# Stepwise substitutions in a nanobody against a Polymerase beta nucleotidyltransferase domain-containing protein

Target, the Polymerase beta nucleotidyltransferase domain-containing protein from Patescibacteria group: MLNKNIIGQINKIVFRFLDPKRDKVFIFGSRASDKAMKFSDIDIGIETKRKIRGSTIEEIKELFEESDIPYTVDVVDFSDVSDKFKKVAKQKVIYLN

Starting nanobody, the first parent: EVQLVESGGGVVQPGGSLRLSCAASGSISSNNRMAWYRQAPGKQRELVALIFSDGDTYSADSVKGRFTISRVNAKDTVYLQMNSLRPEDTALYYCYMADLESDDYPDYWGQGTLVTVSS

Predicted structure:
Amino acid sequence: MLNKNIIGQINKIVFRFLDPKRDKVFIFGSRASDKAMKFSDIDIGIETKRKIRGSTIEEIKELFEESDIPYTVDVVDFSDVSDKFKKVAKQKVIYLN
Amino acid sequence: EVQLVESGGGVVQPGGSLRLSCAASGSISSNNRMAWYRQAPGKQRELVALIFSDGDTYSADSVKGRFTISRVNAKDTVYLQMNSLRPEDTALYYCYMADLESDDYPDYWGQGTLVTVSS
């Protein structure tokens, strides 16, 4: 669904702010589950053992808006969501690291 | 622990220029990013510009082409060159640093330096 160039751009942006050895980043939602429409948003989940600062999430979103990625990219901090949401969303994910 | 001290704010007429400085001191990691944020009265604090330790930068659309962020790693100092200033740039400008080496990813804020653009 998403091509390798877009995945590479996502990876490059996200890991300017996060550590690939300590933080997990993945695509979830319609893009992970073969249900994506042609122009569906990209949903990025971040999972860490610590709470990510709110400013960090906003900075990541700003860099996605500056990028050449032709889709809206949404970023969700999975340390800050309910366990029920986490269980449903992680039924099918594509890990970036 | 890191302390950030801003300087260079002041009153300037529209079209003028100012250069903000932020000196960082304390236990500064080699893997960090620095930024300028601003907050105008009655508004939310917003990212103005961001610089990584390798020198890559980002500037918000509202200041792109007018403001330039730079840093001198040997001095642990970040600068914001502000040109073609407008009344809507009036705000309290904050220096920010985020540390990527510590397990808890701490961040630090300065006290702010006031920039007023008015005739």

Every structure and every binding outcome described here was computed by a model; none was measured in an experiment. Residues are numbered sequentially along each chain as shown.

## CDR3 and CDR2 near Phe17 and the target arginines

The first step combined two CDR3 substitutions, Y96L and L100M. The pair was computed to be neither favorable nor unfavorable, so the parent was kept. In the parent, binder Tyr96 hydrogen-bonded to target Ser55, and Leu100 packed on target Phe17 while its backbone hydrogen-bonded to Arg22. Leu96 made only slight contact with Ser55 and Glu59, and Met100 kept the Phe17 packing without the backbone bond. Binder Arg33 and Asp107 gained hydrogen bonds to Ser55, but Lys64 lost its salt bridge with Glu66 and Tyr105 its contacts with Asp23. These gains and losses may have offset each other.

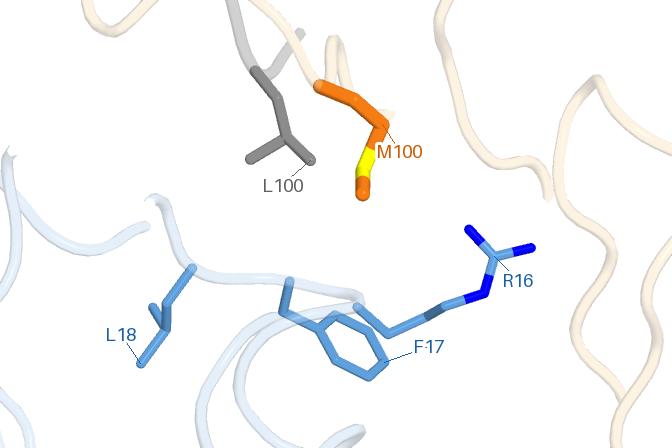
L100M near target residues Arg16, Phe17 and Leu18, with the old side chain in gray, the new one in orange and the target's residues in blue. These views use one predicted model apiece and draw its polar contacts as dashes; the text goes by what most predictions agree on, which may be fewer bonds.

The next step joined D54S in CDR2 to E101Y in CDR3. The double variant came out behind in the prediction, and the parent stayed. Asp54 had formed a salt bridge with target Arg16, while Glu101 had only grazed Arg22. The model gave no dependable placement for the variant, so its new contacts cannot be read. Serine carries no charge and could not have kept the salt bridge, but whether that loss or the new tyrosine mattered more is unresolved.

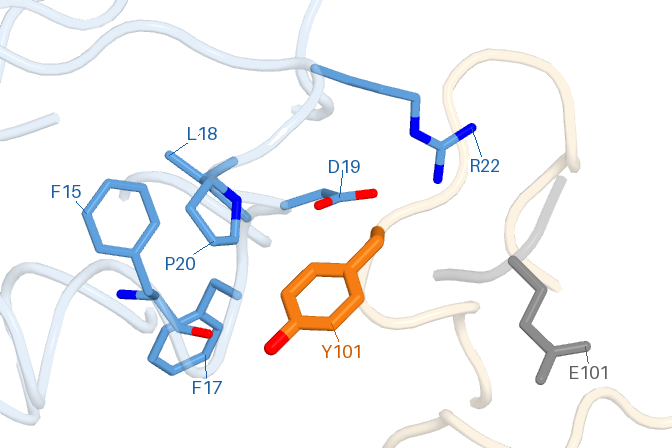
E101Y laid onto the earlier design's pose, near target residues Phe15, Phe17, Leu18, Asp19, Pro20 and Arg22.

D103E, a single substitution in CDR3, followed. It was predicted to leave binding about level, and the parent was not replaced. Asp103 had paired its charge with target Arg22. Glu103 no longer did so; instead its backbone hydrogen-bonded to Arg50. Elsewhere, binder Asp61 came close to Glu66, a contact between like charges. One polar contact had been exchanged for another, which may be why the balance hardly moved.

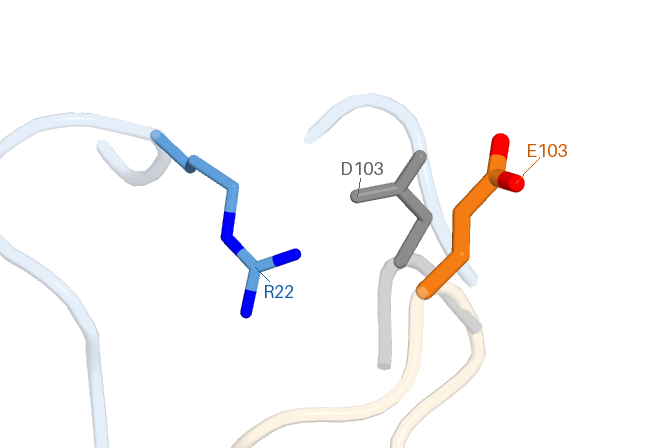
D103E near target residue Arg22.

L100M was then made alone on the same parent. It was expected to bind about as well as the parent, which was retained. Met100 packed on target Phe17 as Leu100 had, although the backbone hydrogen bond to Arg22 was absent and Asp61 again lay near Glu66. Leucine and methionine are both nonpolar and similar in size, a likely reason for the even result.

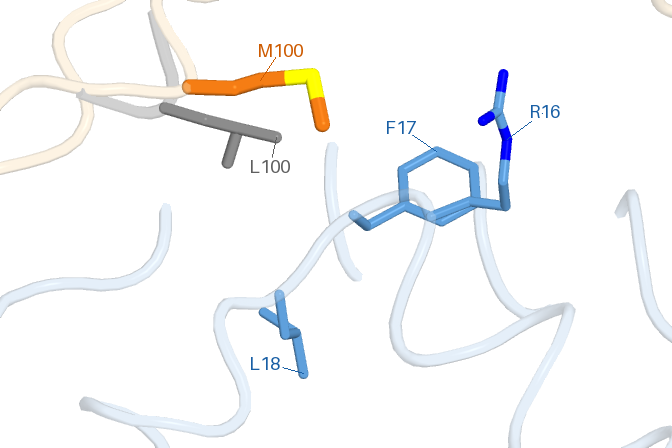
L100M as a single substitution, near target residues Arg16, Phe17 and Leu18.

## CDR2, CDR1 and CDR3 against the target helices

F52L changed a CDR2 residue. The variant was expected to be a much weaker binder, and the parent was kept. Phe52 had packed on Arg16, Phe17 and Leu63, all on the target's helices. No reliable pose emerged for the leucine version, so its contacts are unknown. Leucine is nonpolar too, but smaller and not aromatic, and it probably covered this surface less well.

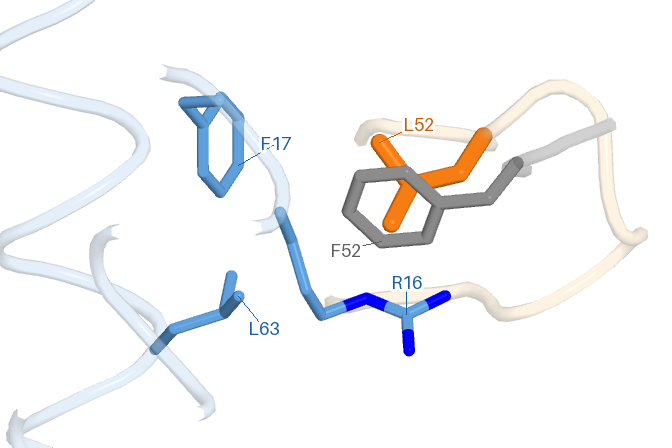
F52L near target residues Arg16, Phe17 and Leu63.

The following step paired R33S in CDR1 with Y105W in CDR3. Together they were predicted to diminish binding greatly, and the parent stood. Arg33 had packed on target Phe17, hydrogen-bonded to Thr56 and formed a salt bridge with Glu59. Tyr105 had hydrogen-bonded to the backbone of Asp19 and to Asp23 and Arg50, also packing on the latter two. The variant's placement was too uncertain to show what replaced these contacts. Serine is short and uncharged, so it could not have answered Glu59, but the tryptophan's share cannot be separated.

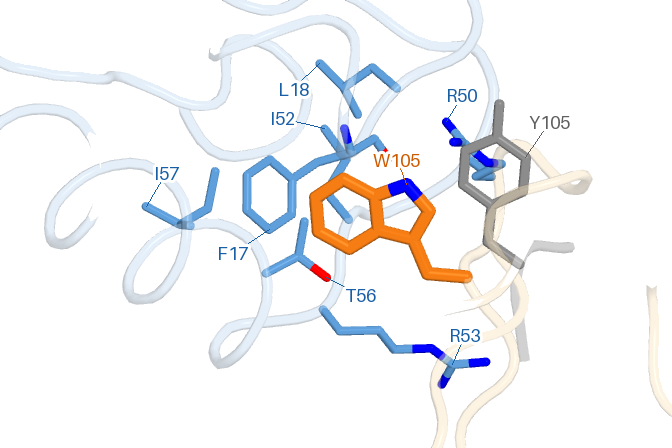
Y105W laid onto the earlier design's pose, near target residues Phe17, Leu18, Arg50, Ile52, Arg53, Thr56 and Ile57.

Y96L was next made on its own in CDR3. This variant was expected to be a stronger binder and became the new parent. Tyr96 gave up its hydrogen bond to target Ser55, and Leu96 itself made little contact there. The gain in contacts lay at binder Asp107, which left Arg53, losing a salt bridge, and settled on Gly54 and Ser55, with hydrogen bonds to both the backbone and the side chain of Ser55. The smaller leucine may have left room for this shift. The same substitution had shown no advantage alongside L100M, so the benefit depended on context or was modest enough to be hidden.

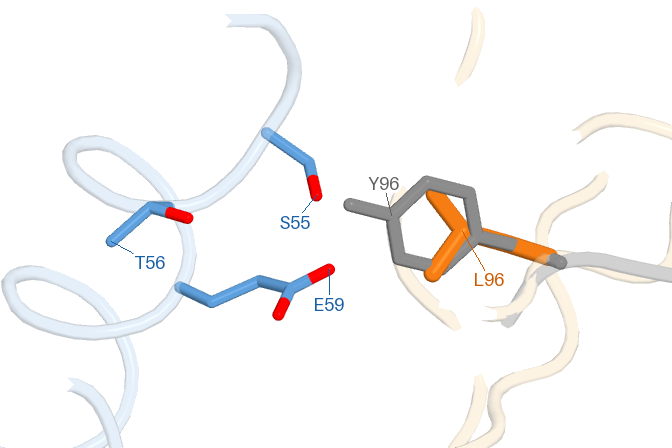
Y96L near target residues Ser55, Thr56 and Glu59.

## CDR2 facing Glu62, Leu63 and Glu66

Y58A altered CDR2 in the Leu96 parent. The prediction was a loss, and the parent remained in place. Tyr58 had hydrogen-bonded to target Glu62 and packed on Glu62, Leu63 and Glu66; Ala58 only skimmed all three. Neighbours rearranged: binder Leu47 packed on Glu59, Leu50 moved from Phe17 to Leu63, and the backbone of Ser59 hydrogen-bonded to Glu66. Leu100 also lost its packing on Leu18, and Asp107 its packing on Gly54. Alanine has neither an aromatic ring nor a hydroxyl group, so these shifts probably did not make up for the tyrosine.

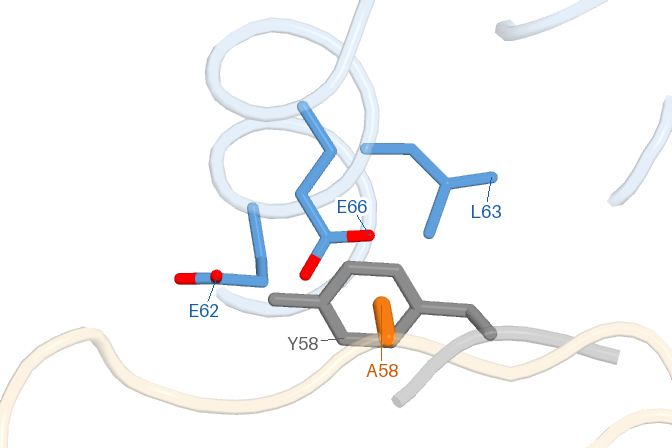
Y58A near target residues Glu62, Leu63 and Glu66.

L50H was another single substitution in CDR2. It was computed to be strongly unfavorable, leaving the parent unchanged. Leu50 had packed on target Phe17 and Glu59. The histidine variant had no trustworthy pose from which to read contacts. Histidine is more polar than leucine and probably a poorer partner for the nonpolar ring of Phe17.

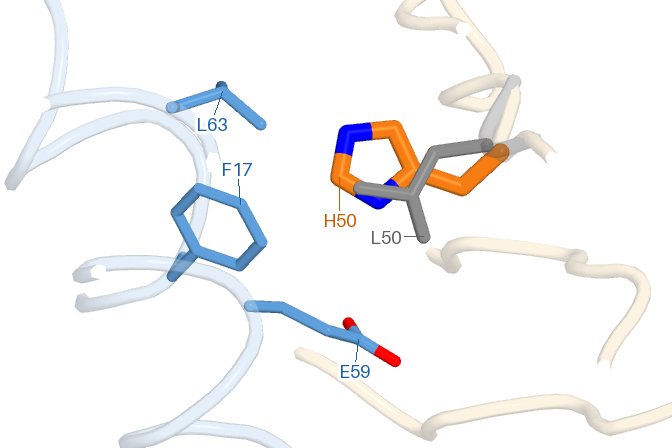
L50H laid onto the earlier design's pose, near target residues Phe17, Glu59 and Leu63.

## CDR1 at Phe17, Ser55, Thr56 and Glu59

R33K in CDR1 was combined with L96V in CDR3. The pair came out behind in the prediction and was not carried forward. Lys33 kept the packing on target Phe17 and the salt bridge with Glu59, and exchanged a hydrogen bond to Thr56 for one to Ser55. Val96 barely reached Ser55. Binder Tyr37 and Tyr105 gained contacts with Ser55, Phe17 and Thr56, while Leu100 lost Leu18. The contacts do not clearly explain the predicted loss, nor do they show which substitution caused it.

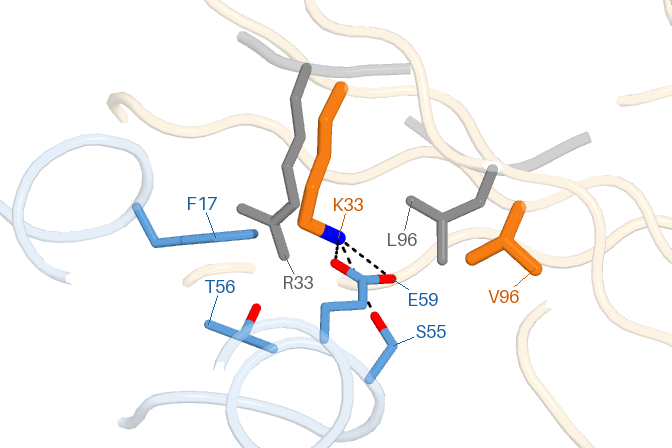
R33K and L96V near target residues Phe17, Ser55, Thr56 and Glu59.

R33Q was made alone at the same CDR1 position. It was predicted to diminish binding by a wide margin, and the parent was retained. The arginine had supplied a salt bridge with target Glu59, a hydrogen bond to Thr56 and packing on Phe17. What the glutamine did is unknown, since its modelled position was unreliable. Glutamine is polar but neutral, so the missing charge opposite Glu59 is the likeliest cause.

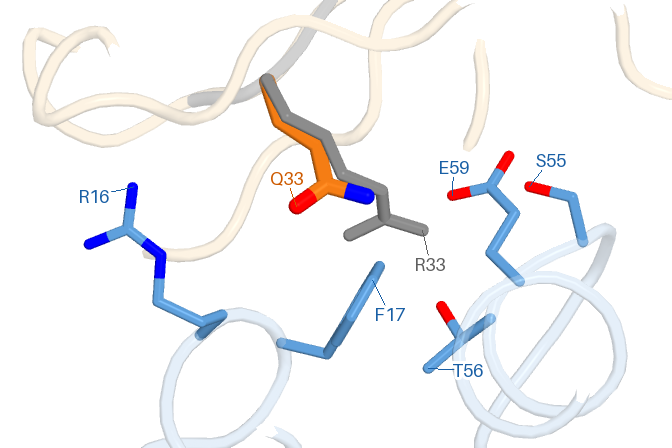
R33Q laid onto the earlier design's pose, near target residues Arg16, Phe17, Ser55, Thr56 and Glu59.

R33T placed threonine there instead. Again the variant was expected to be a far weaker binder, and the parent held. It, too, lacked a pose firm enough to compare with the arginine's contacts. Threonine is both shorter than arginine and uncharged, so it could not have restored the salt bridge with target Glu59.

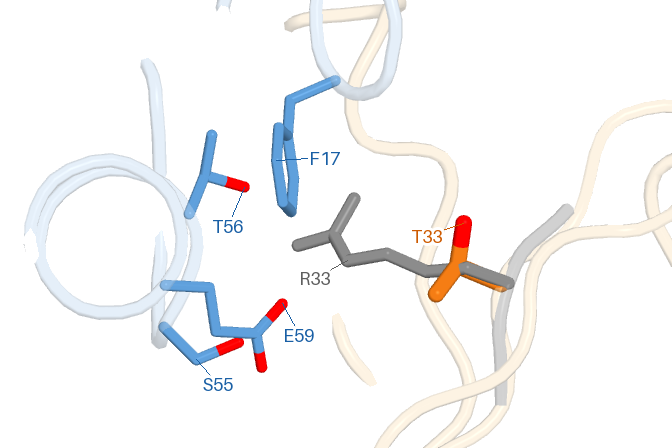
R33T laid onto the earlier design's pose, near target residues Phe17, Ser55, Thr56 and Glu59.

R33K was then joined to D103W in CDR3. A large predicted loss followed, and the parent was kept. Lys33 still packed on target Phe17 and paired with Glu59, but had no hydrogen bond to Thr56. Asp103 had formed salt bridges with Arg22 and Arg50; Trp103 only packed on Arg50. Asp107 returned to Arg53, losing its packing on Gly54 and its bond to the backbone of Ser55, and Leu100 lost Leu18. The bulky, uncharged tryptophan may have suited the arginines poorly, though the pair does not isolate it.

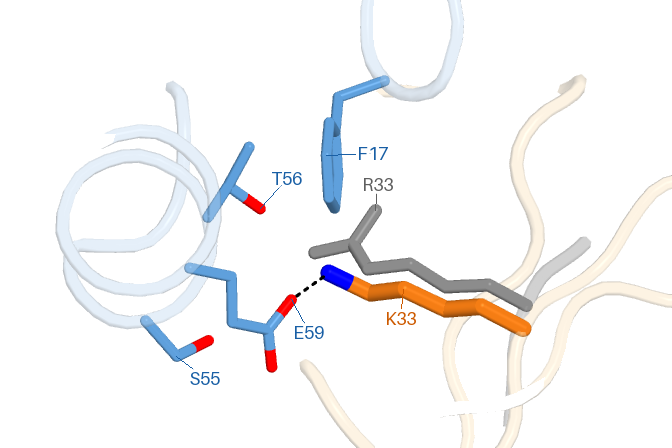
R33K near target residues Phe17, Ser55, Thr56 and Glu59.

## CDR2 and CDR3 around the target arginines

D56Y in CDR2 was combined with L100M in CDR3. The pair was predicted to boost binding and became the new parent. Asp56 had formed a salt bridge with target Arg16; Tyr56 packed on that arginine instead. Met100 packed on Phe17 and regained a backbone hydrogen bond to Arg22, whereas Leu100 in the previous parent had packed on Leu18. Arg33 added contacts with Ser55 and Thr56, and the backbone of Glu101 reached Arg22, while Lys64 lost its salt bridge with Glu66. An aromatic ring can pack well on arginine, which may have helped, but the credit cannot be divided between the two substitutions.

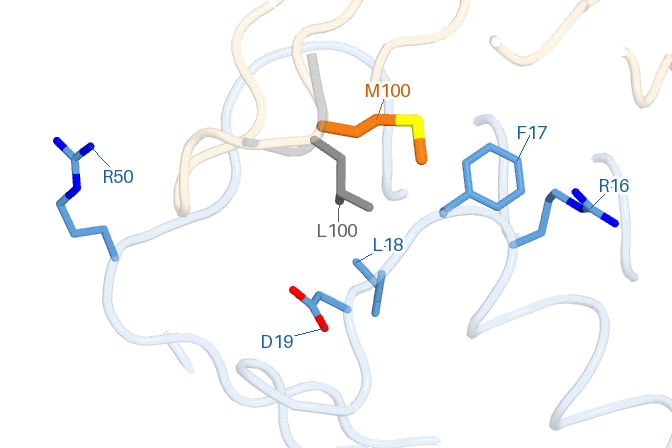
L100M near target residues Arg16, Phe17, Leu18, Asp19 and Arg50.

D104E and P106F were introduced together in CDR3. The result was a predicted loss, so the parent stayed. Asp104 had packed on and formed salt bridges with both Arg50 and Arg53 of the target, with a backbone-to-backbone hydrogen bond to Arg53. Glu104 kept only the Arg53 salt bridge and packed on Lys51. Phe106 packed on Arg53, which Pro106 had scarcely met. Asp103 and Lys64 gained salt bridges with Arg22 and Glu66, but Met100 lost its backbone bond to Arg22. The longer glutamate may have fitted less well between the arginines, although the phenylalanine could also have contributed.

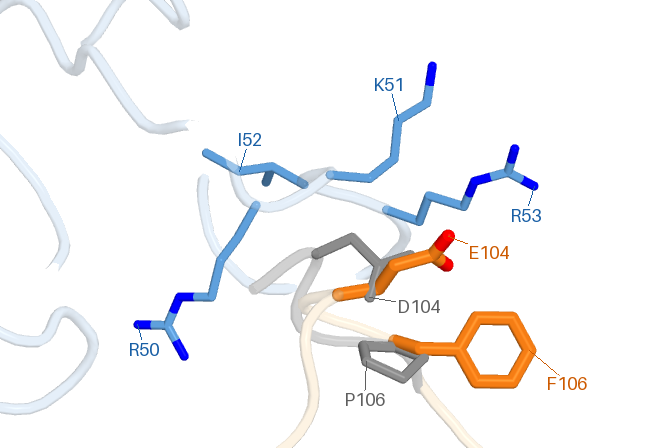
D104E and P106F near target residues Arg50, Lys51, Ile52 and Arg53.

D54N in CDR2 was paired with D103S in CDR3. The variant was computed to be on a par with the parent, which was not replaced. Asn54 held no lasting contact with the target, where Asp54 had paired with Arg16. Ser103 packed on Arg22 but lost the salt bridge and packing at Arg50. Tyr37 gained packing on Glu59. The contacts do not explain why giving up two salt bridges cost so little.

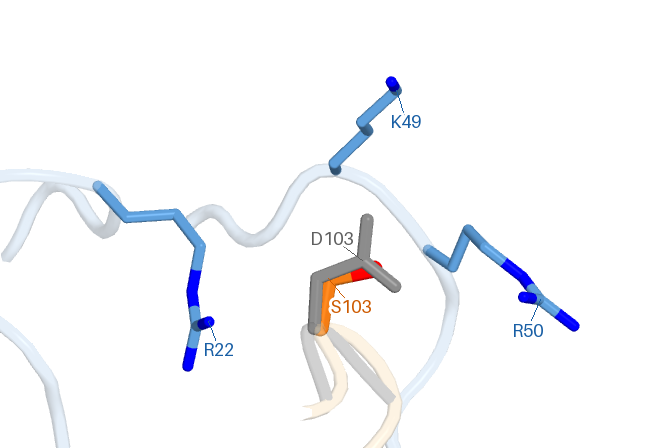
D103S near target residues Arg22, Lys49 and Arg50.

## The best design

The best design was the parent that emerged from D56Y and L100M. It differs from the starting nanobody by three substitutions, Y96L, D56Y and L100M, and is expected to be a far stronger binder, with moderate confidence in its modelled interface.

Best design: EVQLVESGGGVVQPGGSLRLSCAASGSISSNNRMAWYRQAPGKQRELVALIFSDGYTYSADSVKGRFTISRVNAKDTVYLQMNSLRPEDTALYYCLMADMESDDYPDYWGQGTLVTVSS

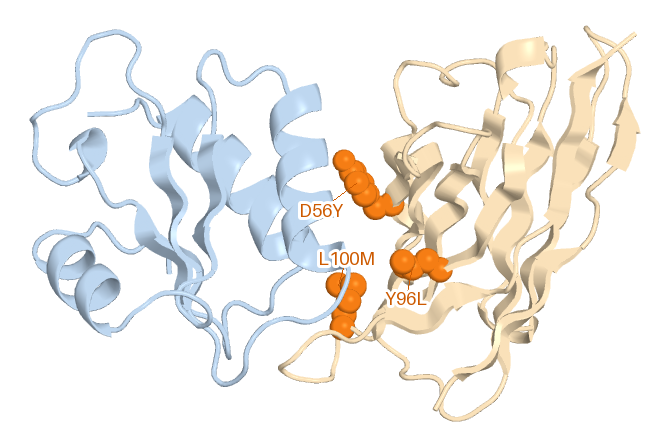
The whole complex of the best design, with the target in pale blue, the binder in pale orange and the side chains that differ from the start as orange spheres.

## What this target wants from a binder

The predictions favor a positive charge at binder position 33, opposite target Glu59. Arginine served best; neutral glutamine and threonine were each predicted to be far weaker, and lysine appeared only in pairs that fell behind.

Around target Phe17, they favor nonpolar leucine at 50 and aromatic phenylalanine at 52; histidine and leucine, respectively, are best avoided there. Position 100 accepts leucine or methionine. Tyrosine at 58 suits Glu62, Leu63 and Glu66, and trimming it to alanine is unfavorable.

Beside Arg16, tyrosine at 56 looks promising, though it was seen only together with L100M. At 96, leucine was favored over tyrosine when changed alone, perhaps because it lets Asp107 reach Ser55.

Against Arg22, Arg50 and Arg53, an acidic CDR3 makes chemical sense, but not every charge is essential in the predictions. Glutamate at 103 was tolerated, as was serine when paired with D54N; tryptophan there is a risk, seen only beside R33K. Aspartate at 104 and tyrosine at 105 are worth keeping, although their replacements were never isolated. Position 54 remains open, since its two substitutions came in pairs with different outcomes.